Target, a globin from octopus: MPAKDEEDVDPATGLMVKEKAAIVESWKYVLPNQKVESIAFFEKLFTTYPQYIDYFPKFKGKQLAEMKEMGSFVLHAKSVFTALTAIVNNLDNADYLVKLLLKTGKDHKMRGVPKQAFRNLALVFMDFMEERLGSNFTPLAKSSWEKALAVVVDVCHKGMTDE

Starting design, a 91-residue minibinder: MSEEFNEDLDDELYEFLFDLLDDLADAMNEEQAKALRSYDFSGMTPKEILDIMKKAFKNYKIPDPFAPFLEFKFDQAYALIEDLEEDEEED

Modelled complex:
């Protein structure tokens, strides 16, 4: 019986084929303007959670308008979105994703970032995508990203606790 | 003002590259790691430094668990450098 269909579940991620496709399709609205979108995301993150500014010594004591004009702010924002793009492009490569995310968690533990920061970042990301994509962020895309980000957060947390 | 932006960007990019250097060296044996860490990068641009590190990465056959992670980091670094260079040269 041929059984490859859109509802087949990847046992490594828990994502159906159609869910992976929805994530990829939604990200296509971000890719053409990645620099602008990444800056907007970090503006939203620091507005929502201003305490996370303290993990960036160069930003401490600065107004958000000043941060947005700093090269280091722009570079950091872009680097996070290139990491998200790598996740989106490798949804079928669980071995790669797990290695990337375990390392991400370990690096942030070494900088003293709390585990809650990954969960809060995921919440801000979902609000950001809904705001920026509007009706293009379909119900399927929303639920698919929620599932994917839960996995991302769980693996990052594992990287923070494993040595 | 534009000068301050570029200096801050360059400083952060060098920090990114030094972090990548450590990740690469950590994947190598002790002798190769020492050689890489002692290499004189004085006076080099971020692109030149990245090219040297990429050549070392290609030549040293990094073990499979580490290779995909490093490949991503190199691709990320090249993309950031090229994007910034294009912004500066726009007519």
């Amino acid at each position: 019986m041929p059984a490859k269909d859109e509802e087949d579940v990847d046992p490594a991620t828990g994502l159906m084929v159609k869910e992976k496709a929805a994530i990829v399709e939604s990200w296509k609205y971000v890719l053409p303007n990645q620099k602008v979108e990444s800056i907007a995301f970090f503006e939203k993150l620091f507005t929502t959670y201003p305490q996370y500014i303290d993990y960036f010594p160069k930003f401490k004591g600065k107004q958000l308008a000043e941060m947005k004009e700093m090269g280091s702010f722009v570079l950091h924002a872009k680097s996070v979105f290139t990491a998200l793009t790598a996740i989106v492009n490798n949804l079928d490569n669980a071995d790669y994703l797990v290695k990337l995310l375990l390392k991400t968690g370990k690096d942030h533990k070494m900088r003293g970032v709390p585990k809650q920061a990954f969960r809060n970042l995921a919440l801000v990301f979902m609000d950001f995508m809904e705001e920026r994509l509007g009706s293009n962020f379909t119900p399927l895309a929303k639920s698919s990203w929620e599932k994917a980000l839960a996995v991302v957060v769980d693996v990052c947390h594992k990287g923070m606790t494993d040595e | 003002m534009s000068e301050e932006f570029n200096e801050d960007l360059d400083d952060e990019l060098y920090e990114f590259l030094f972090d990548l250097l450590d990740d690469l060296a950590d994947a190598m044996n002790e002798e190769q790691a020492k050689a890489l860490r002692s290499y004189d990068f004085s006076g080099m641009t971020p692109k030149e430094i990245l090219d040297i590190m990429k050549k070392a990465f290609k030549n040293y056959k990094i073990p499979d668990p580490f290779a995909p992670f490093l490949e991503f980091k190199f691709d990320q670094a090249y993309a950031l450098i090229e994007d910034l260079e294009e912004d500066e040269e726009e007519d």

The site lay mostly on the target's helices. It offered nonpolar residues such as Val74, Leu75, Ala83, Ala86 and Leu100, small polar ones such as Ser72, Ser79 and Thr82, and many basic ones, including Lys58, Lys78, Lys99, Lys103, Lys106 and Arg111. All structures and binding effects here were computed, and only experiments could confirm them.

## Trial 1: position 8

Judged against the starting design, p.Asp8Thr conferred diminished predicted binding. It exchanged an acid in the binder's helix 1 for a neutral, beta-branched residue. Neither version could be placed reliably on the target, so contacts could not explain the result.

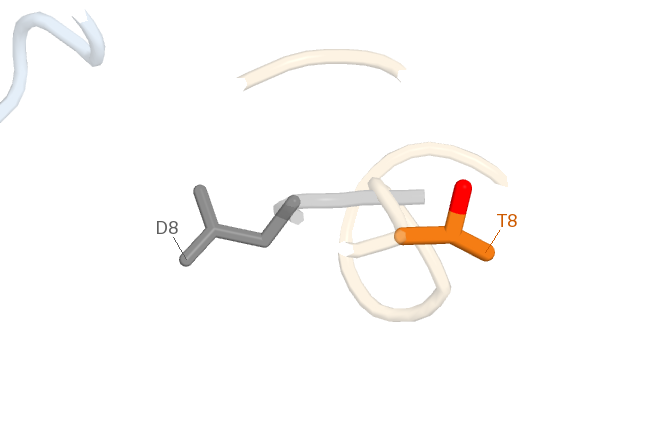
The p.Asp8Thr replacement, with the old binder laid onto the new pose, the old side chain gray and the new one orange; target residues, otherwise blue, are too distant to appear. In every panel, a dashed line is a polar contact in that particular model; the text follows the consensus of the predictions, so the two can differ.

## Trial 2: positions 5, 8 and 87

Following p.Phe5Met + p.Asp8Ser + p.Asp87Glu, predicted affinity decreased relative to the starting design. Helix 1 lost an aromatic ring and a charge, while an acid in helix 4 grew longer. The binding mode remained uncertain, and no single replacement could be blamed.

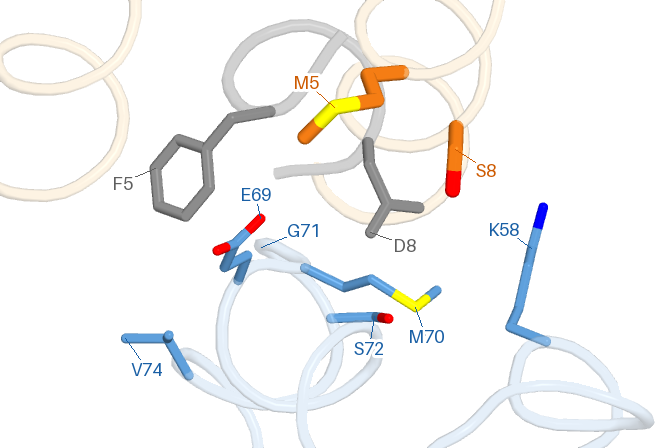
The p.Asp8Ser and p.Phe5Met replacements with target Lys58, Glu69, Met70, Gly71, Ser72 and Val74.

## Trial 3: positions 5, 11 and 19

The computed verdict on p.Phe5Thr + p.Asp11Gln + p.Asp19Tyr was a probable impairment. All lay in helix 1, where a large nonpolar residue became small and polar, and two acids became neutral. There was still no dependable interface to interpret.

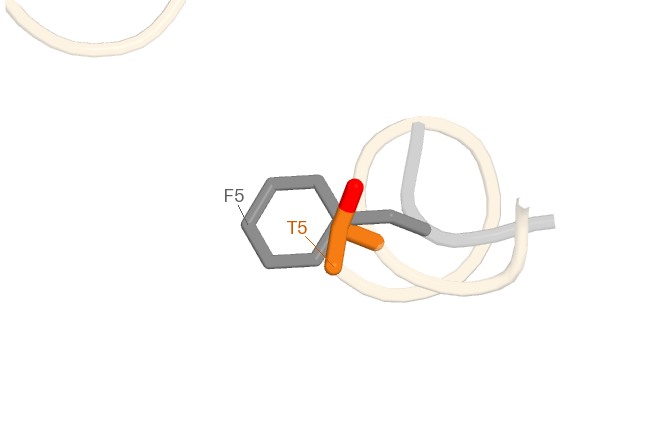
The p.Phe5Thr replacement, with the old binder laid onto the new pose and no target residue in range.

## Trial 4: positions 12, 69 and 72

Following p.Glu12Gln + p.Phe69Lys + p.Phe72Asn, the binder was expected to bind more weakly than the starting design. Helix 1 lost a charge, and helix 4 traded two aromatic rings for polar side chains. Having less nonpolar surface to bury may have hurt, but without a trustworthy placement that was conjecture.

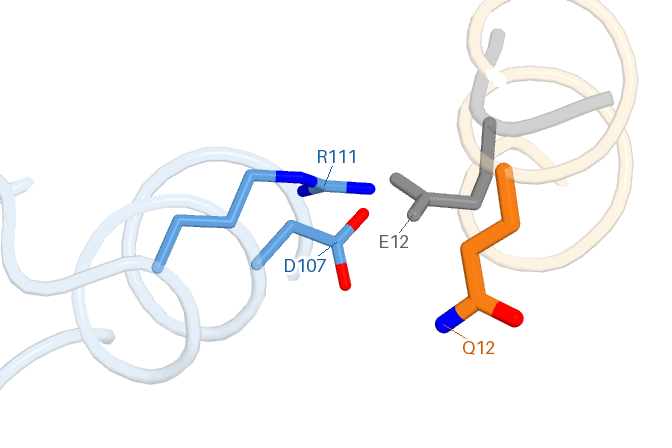
The p.Glu12Gln replacement with target Asp107 and Arg111, the old binder laid onto the new pose.

## Trial 5: position 80

According to the structural model, p.Leu80Phe decreased binding. This helix 4 position stayed hydrophobic but became bulkier and flatter. With the docking unresolved before and after, the loss could not be traced to any contact.

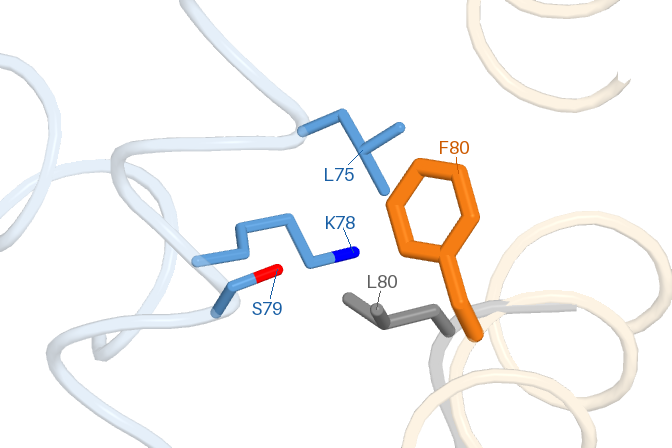
The p.Leu80Phe replacement with target Leu75, Lys78 and Ser79.

## Trial 6: positions 5, 13 and 69

The p.Phe5His + p.Leu13Gln + p.Phe69Tyr variant lost predicted affinity. Each replacement made a hydrophobic residue more polar, the first two in helix 1 and the third in helix 4. Again no clear binding mode emerged to show which mattered.

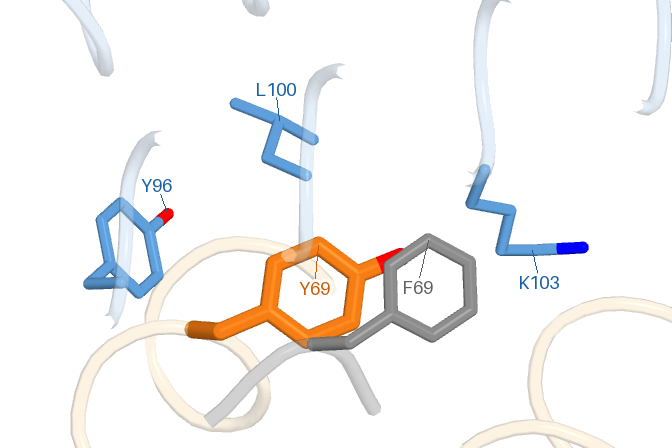
The p.Phe69Tyr replacement with target Tyr96, Leu100 and Lys103.

## Trial 7: position 8

Judged against the best design so far, still the starting one, p.Asp8Glu conferred diminished binding in the prediction. It preserved the negative charge in helix 1 and added one methylene group. The binder's position stayed too uncertain to explain why that was unfavorable.

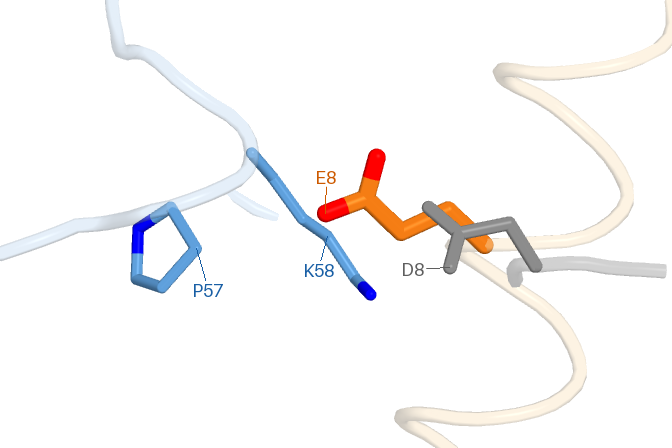
The p.Asp8Glu replacement with target Pro57 and Lys58, the old binder laid onto the new pose.

## Trial 8: position 66

Following p.Phe66Tyr, predicted affinity increased over the starting design. The binder could now be placed on the target, yet its Tyr66, in helix 4, made no consistent contact there. The added hydroxyl may have acted indirectly, through the binder's own conformation. Tyr66 was carried forward.

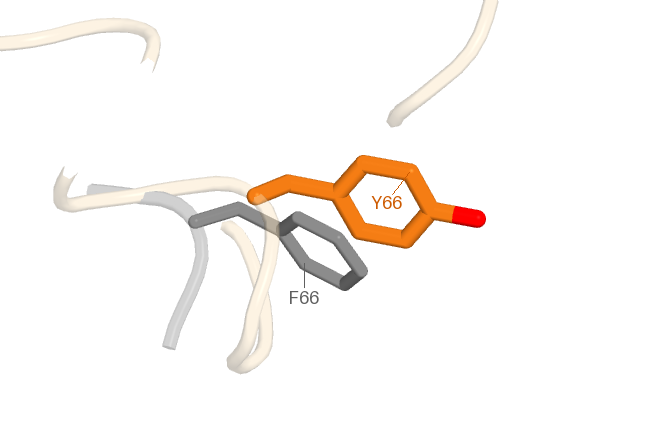
The p.Phe66Tyr replacement, with no target residue near enough to draw.

## Trial 9: position 84

For p.Leu84Met, the prediction was a probable improvement over the best design so far. The binder's Leu84, in helix 4, had only grazed target Leu75 and Lys78, and Met84 held no lasting contact.

The gains appeared in helix 1, where binder Leu9 settled against target Leu75, and binder Glu12 lay against target His76 and hydrogen-bonded to it. The flexible methionine perhaps let the helices seat differently. It was kept.

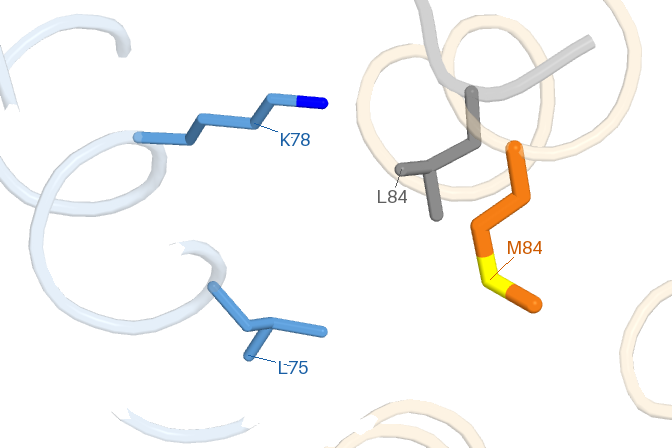
The p.Leu84Met replacement with target Leu75 and Lys78.

## Trial 10: positions 16, 24 and 69

Following p.Phe16Met + p.Leu24Asp + p.Phe69Ser, the binder was predicted to bind more strongly. In helix 1, position 16 had no regular partner before or after, but Asp24 formed a salt bridge with target Lys103 where leucine had made no stable contact. In helix 4, Ser69 rested against target Leu100 and Lys103, as phenylalanine had.

Nearby, binder Asp19 gained a salt bridge to target Arg111. Binder Asp23 exchanged its salt bridge with target Lys103 for a backbone hydrogen bond and came against target Asp107, while binder Pro65 loosened from target Lys99. A better match between helix 1's acids and this basic patch was a plausible cause, though no replacement was isolated. All three were carried forward.

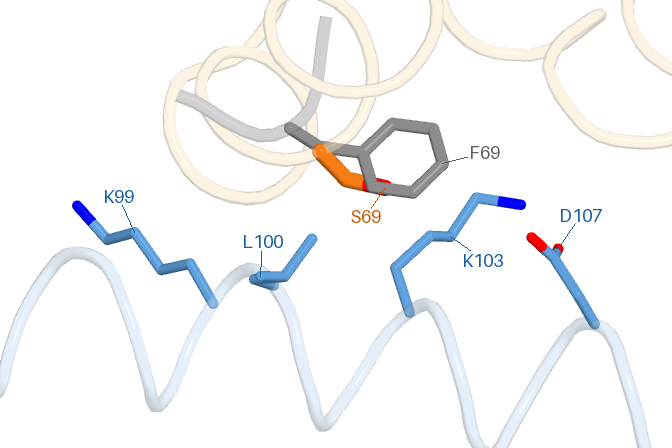
The p.Phe69Ser replacement with target Lys99, Leu100, Lys103 and Asp107.

## Trial 11: positions 11, 65 and 66

According to the structural model, p.Asp11Tyr + p.Pro65Tyr + p.Tyr66Trp greatly decreased binding. Binder Tyr11 only brushed target Lys58, like the aspartate before it. In helix 4, marginal contacts became closer ones: Tyr65 lay against target Lys99 and Lys103, and Trp66 against Lys103. Binder Gln76 also gained packing with target Thr82.

Helix 1, however, lost the packing of Phe5, Asp8 and Glu12 against target Glu69, Ser72 and Leu75, respectively. Bulk at one end of the interface may have pried the other end loose. The set was dropped.

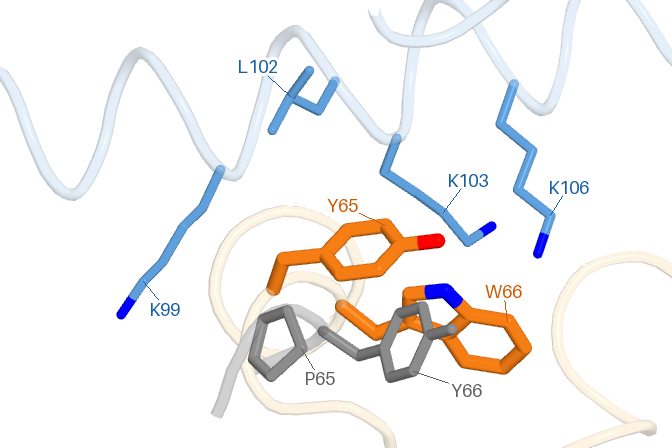
The p.Pro65Tyr and p.Tyr66Trp replacements with target Lys99, Leu102, Lys103 and Lys106.

## Trial 12: position 72

The p.Phe72Leu variant lost a great deal of predicted affinity. From helix 4, the binder's Phe72 had covered target Thr82, Ala83, Ala86 and Leu100, and leucine no longer reached Ala86. Binder Gln76 traded its hydrogen bond to target Thr82 for simple packing, and binder Ser69 and Asp23 lost their packing against target Leu100 and Asp107, respectively. A new contact between binder Pro68 and target Leu100 did not compensate.

Small alanines leave room for a large partner, so the ring probably filled a hollow that leucine could not. Phe72 stayed.

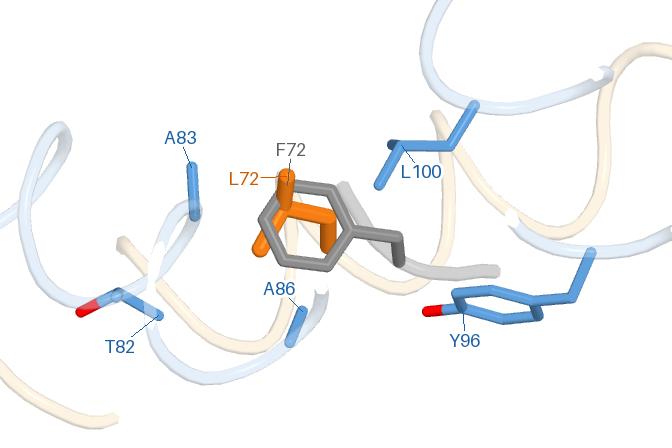
The p.Phe72Leu replacement with target Thr82, Ala83, Ala86, Tyr96 and Leu100.

## Trial 13: positions 12, 23 and 66

Judged against the best design so far, p.Glu12Thr + p.Asp23Thr + p.Tyr66Asp conferred sharply diminished predicted binding. Binder Glu12 had formed a salt bridge with target Lys58, hydrogen-bonded to His76 and lain against Ser72, Leu75 and His76. Binder Asp23 had paired with target Arg111 and made a backbone hydrogen bond with Lys103, though close to the like-charged Asp107. Binder Tyr66 had merely skimmed target Lys103 and Lys106.

The variant could no longer be docked reliably and was discarded. Lost polar contacts, threonine's modest helix propensity or removal of the helpful Tyr66 could each have contributed.

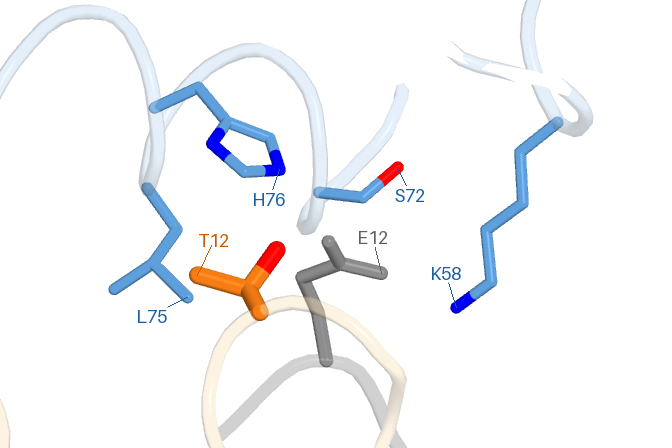
The p.Glu12Thr replacement with target Lys58, Ser72, Leu75 and His76, the variant laid onto the earlier design's pose.

## Trial 14: positions 9, 12, 65 and 84

Following p.Leu9Met + p.Glu12Ala + p.Pro65Glu + p.Met84Tyr, modelled affinity increased over the best design so far. Binder Met9 retained leucine's contacts with target Gly71 and Leu75. Of glutamate's partners, Ala12 kept only target Ser72, but binder Asp11 took over the salt bridge to target Lys58. Binder Glu65, like proline, hardly reached target Lys99.

Binder Met84 had by now come to lie against target Val74, Leu75 and Lys78, whereas Tyr84 had no persistent partner. Salt bridges from binder Asp64 to target Lys99 and from binder Asp87 to target Lys78 also disappeared. These mostly lost contacts did not explain the gain, although the helix-favoring alanine and glutamate may have steadied the binder. All four replacements were kept.

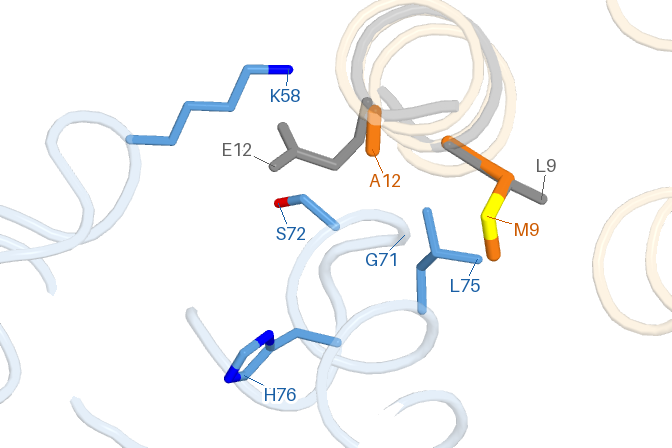
The p.Glu12Ala and p.Leu9Met replacements with target Lys58, Gly71, Ser72, Leu75 and His76.

## Trial 15: positions 80, 83 and 87

For p.Leu80Gly + p.Asp83Ala + p.Asp87Met, the calculation pointed to a probable impairment, and a large one. Along helix 4, Leu80 had nestled against target Leu75, Lys78 and Ser79, Asp83 had formed a salt bridge with target Lys78, and Asp87 had just reached target Lys35.

The variant had no well-defined binding mode and was rejected. Glycine removes a side chain and destabilizes helices, making position 80 a reasonable suspect, but this trial could not separate the replacements.

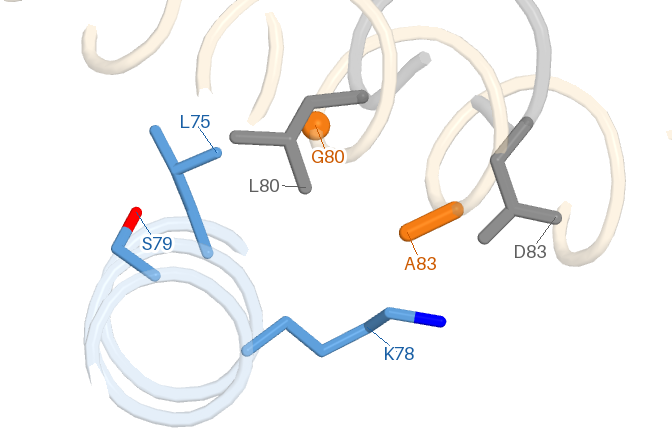
The p.Leu80Gly and p.Asp83Ala replacements with target Leu75, Lys78 and Ser79.

## Trial 16: positions 13, 72 and 75

Following p.Leu13Ile + p.Phe72Leu + p.Asp75Ala, the binder was expected to bind far more weakly. Binder Ile13 still met target Leu75, and the binder's own position 75 had no regular contact in either form.

Binder Leu72 again fell short of target Ala86. Binder Pro68 replaced Ser69 against target Leu100, binder Gln76 touched target Thr82 without its hydrogen bond, and binder Leu80 left target Ser79. The resemblance to trial 12 suggested the missing ring was the main cause. None of these was kept.

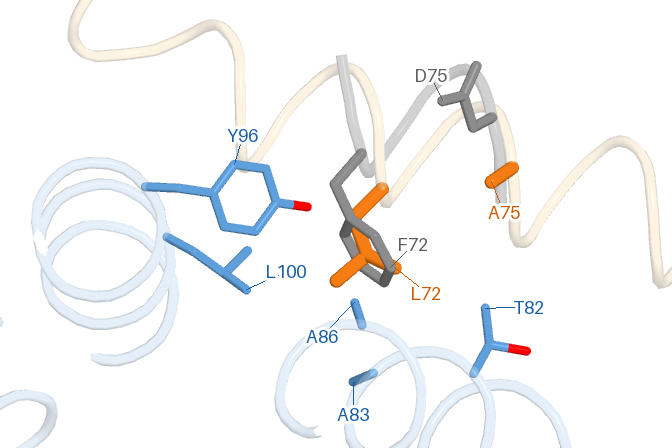
The p.Phe72Leu and p.Asp75Ala replacements with target Thr82, Ala83, Ala86, Tyr96 and Leu100.

## Trial 17: position 83

According to the structural model, p.Asp83Ala left binding about the same. The salt bridge from helix 4 to target Lys78 gave way to a glancing contact. Exposed ion pairs often contribute little because water competes for both charges, which may have applied here. By inference, the loss in trial 15 owed more to its other replacements or to their combination. Asp83 was retained.

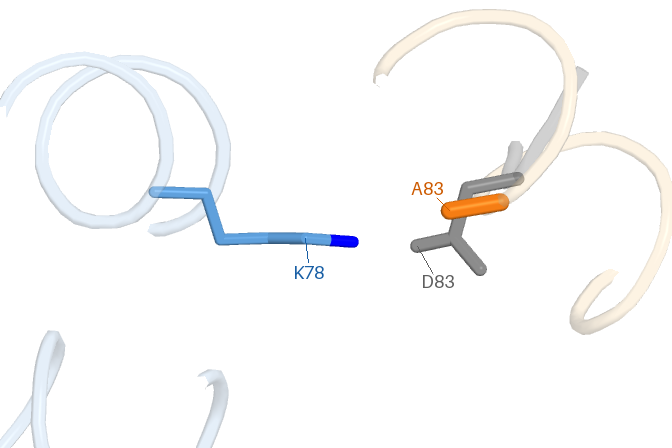
The p.Asp83Ala replacement with target Lys78.

## The best design and what the target favored

The overall best design came from trial 14: MSEEFNEDMDDALYEMLFDLLDDDADAMNEEQAKALRSYDFSGMTPKEILDIMKKAFKNYKIPDEYAPSLEFKFDQAYALIEDYEEDEEED

It carried p.Leu9Met + p.Glu12Ala + p.Phe16Met + p.Leu24Asp + p.Pro65Glu + p.Phe66Tyr + p.Phe69Ser + p.Leu84Tyr. It was predicted to bind far better than the starting design, through a confidently modelled interface on helices 1 and 4.

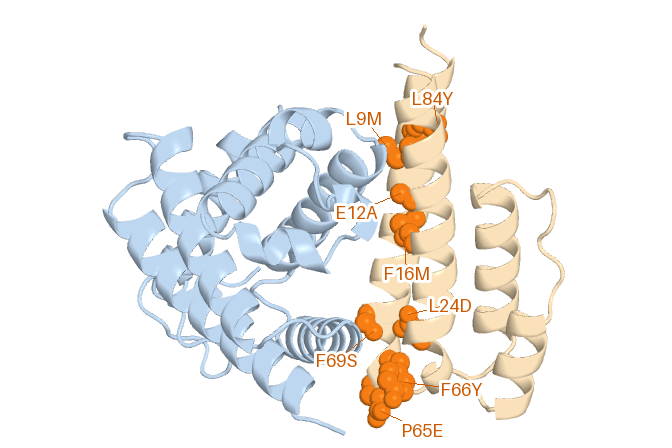
The whole final complex, with the target pale blue, the binder pale orange and side chains that differ from the start as orange spheres.

On helix 4, the predictions favored a large aromatic residue at 72, over target Ala83, Ala86 and Leu100. This was the best-supported contact requirement. Beside it, binder Gln76 hydrogen-bonded to target Thr82 and the Ser79 backbone, while binder Leu80 supplied aliphatic packing around target Leu75.

On helix 1, the favored design set nonpolar Phe5, Met9 and Leu13 against the target's stretch from Glu69 to Leu75. Binder Asp8 hydrogen-bonded to target Gly71 and Ser72 and, with Asp11, paired with target Lys58. Farther along, binder Asp19 and Asp23 met target Arg111, Asp24 met Lys103, and Asp26 met Lys106. Most of these contacts were not tested singly, and tyrosine at binder position 66 helped without a firm contact of its own.

The predictions argued against shrinking binder Phe72 and, less directly, against glycine at 80 or extra bulk at 65 and 66. Threonine or glutamate at 8 and phenylalanine at 80 also fared worse, though only tried before the binding mode was clear. Overall, they favored a well-filled nonpolar center flanked by acids facing the target's basic residues, with the acid at 83 dispensable.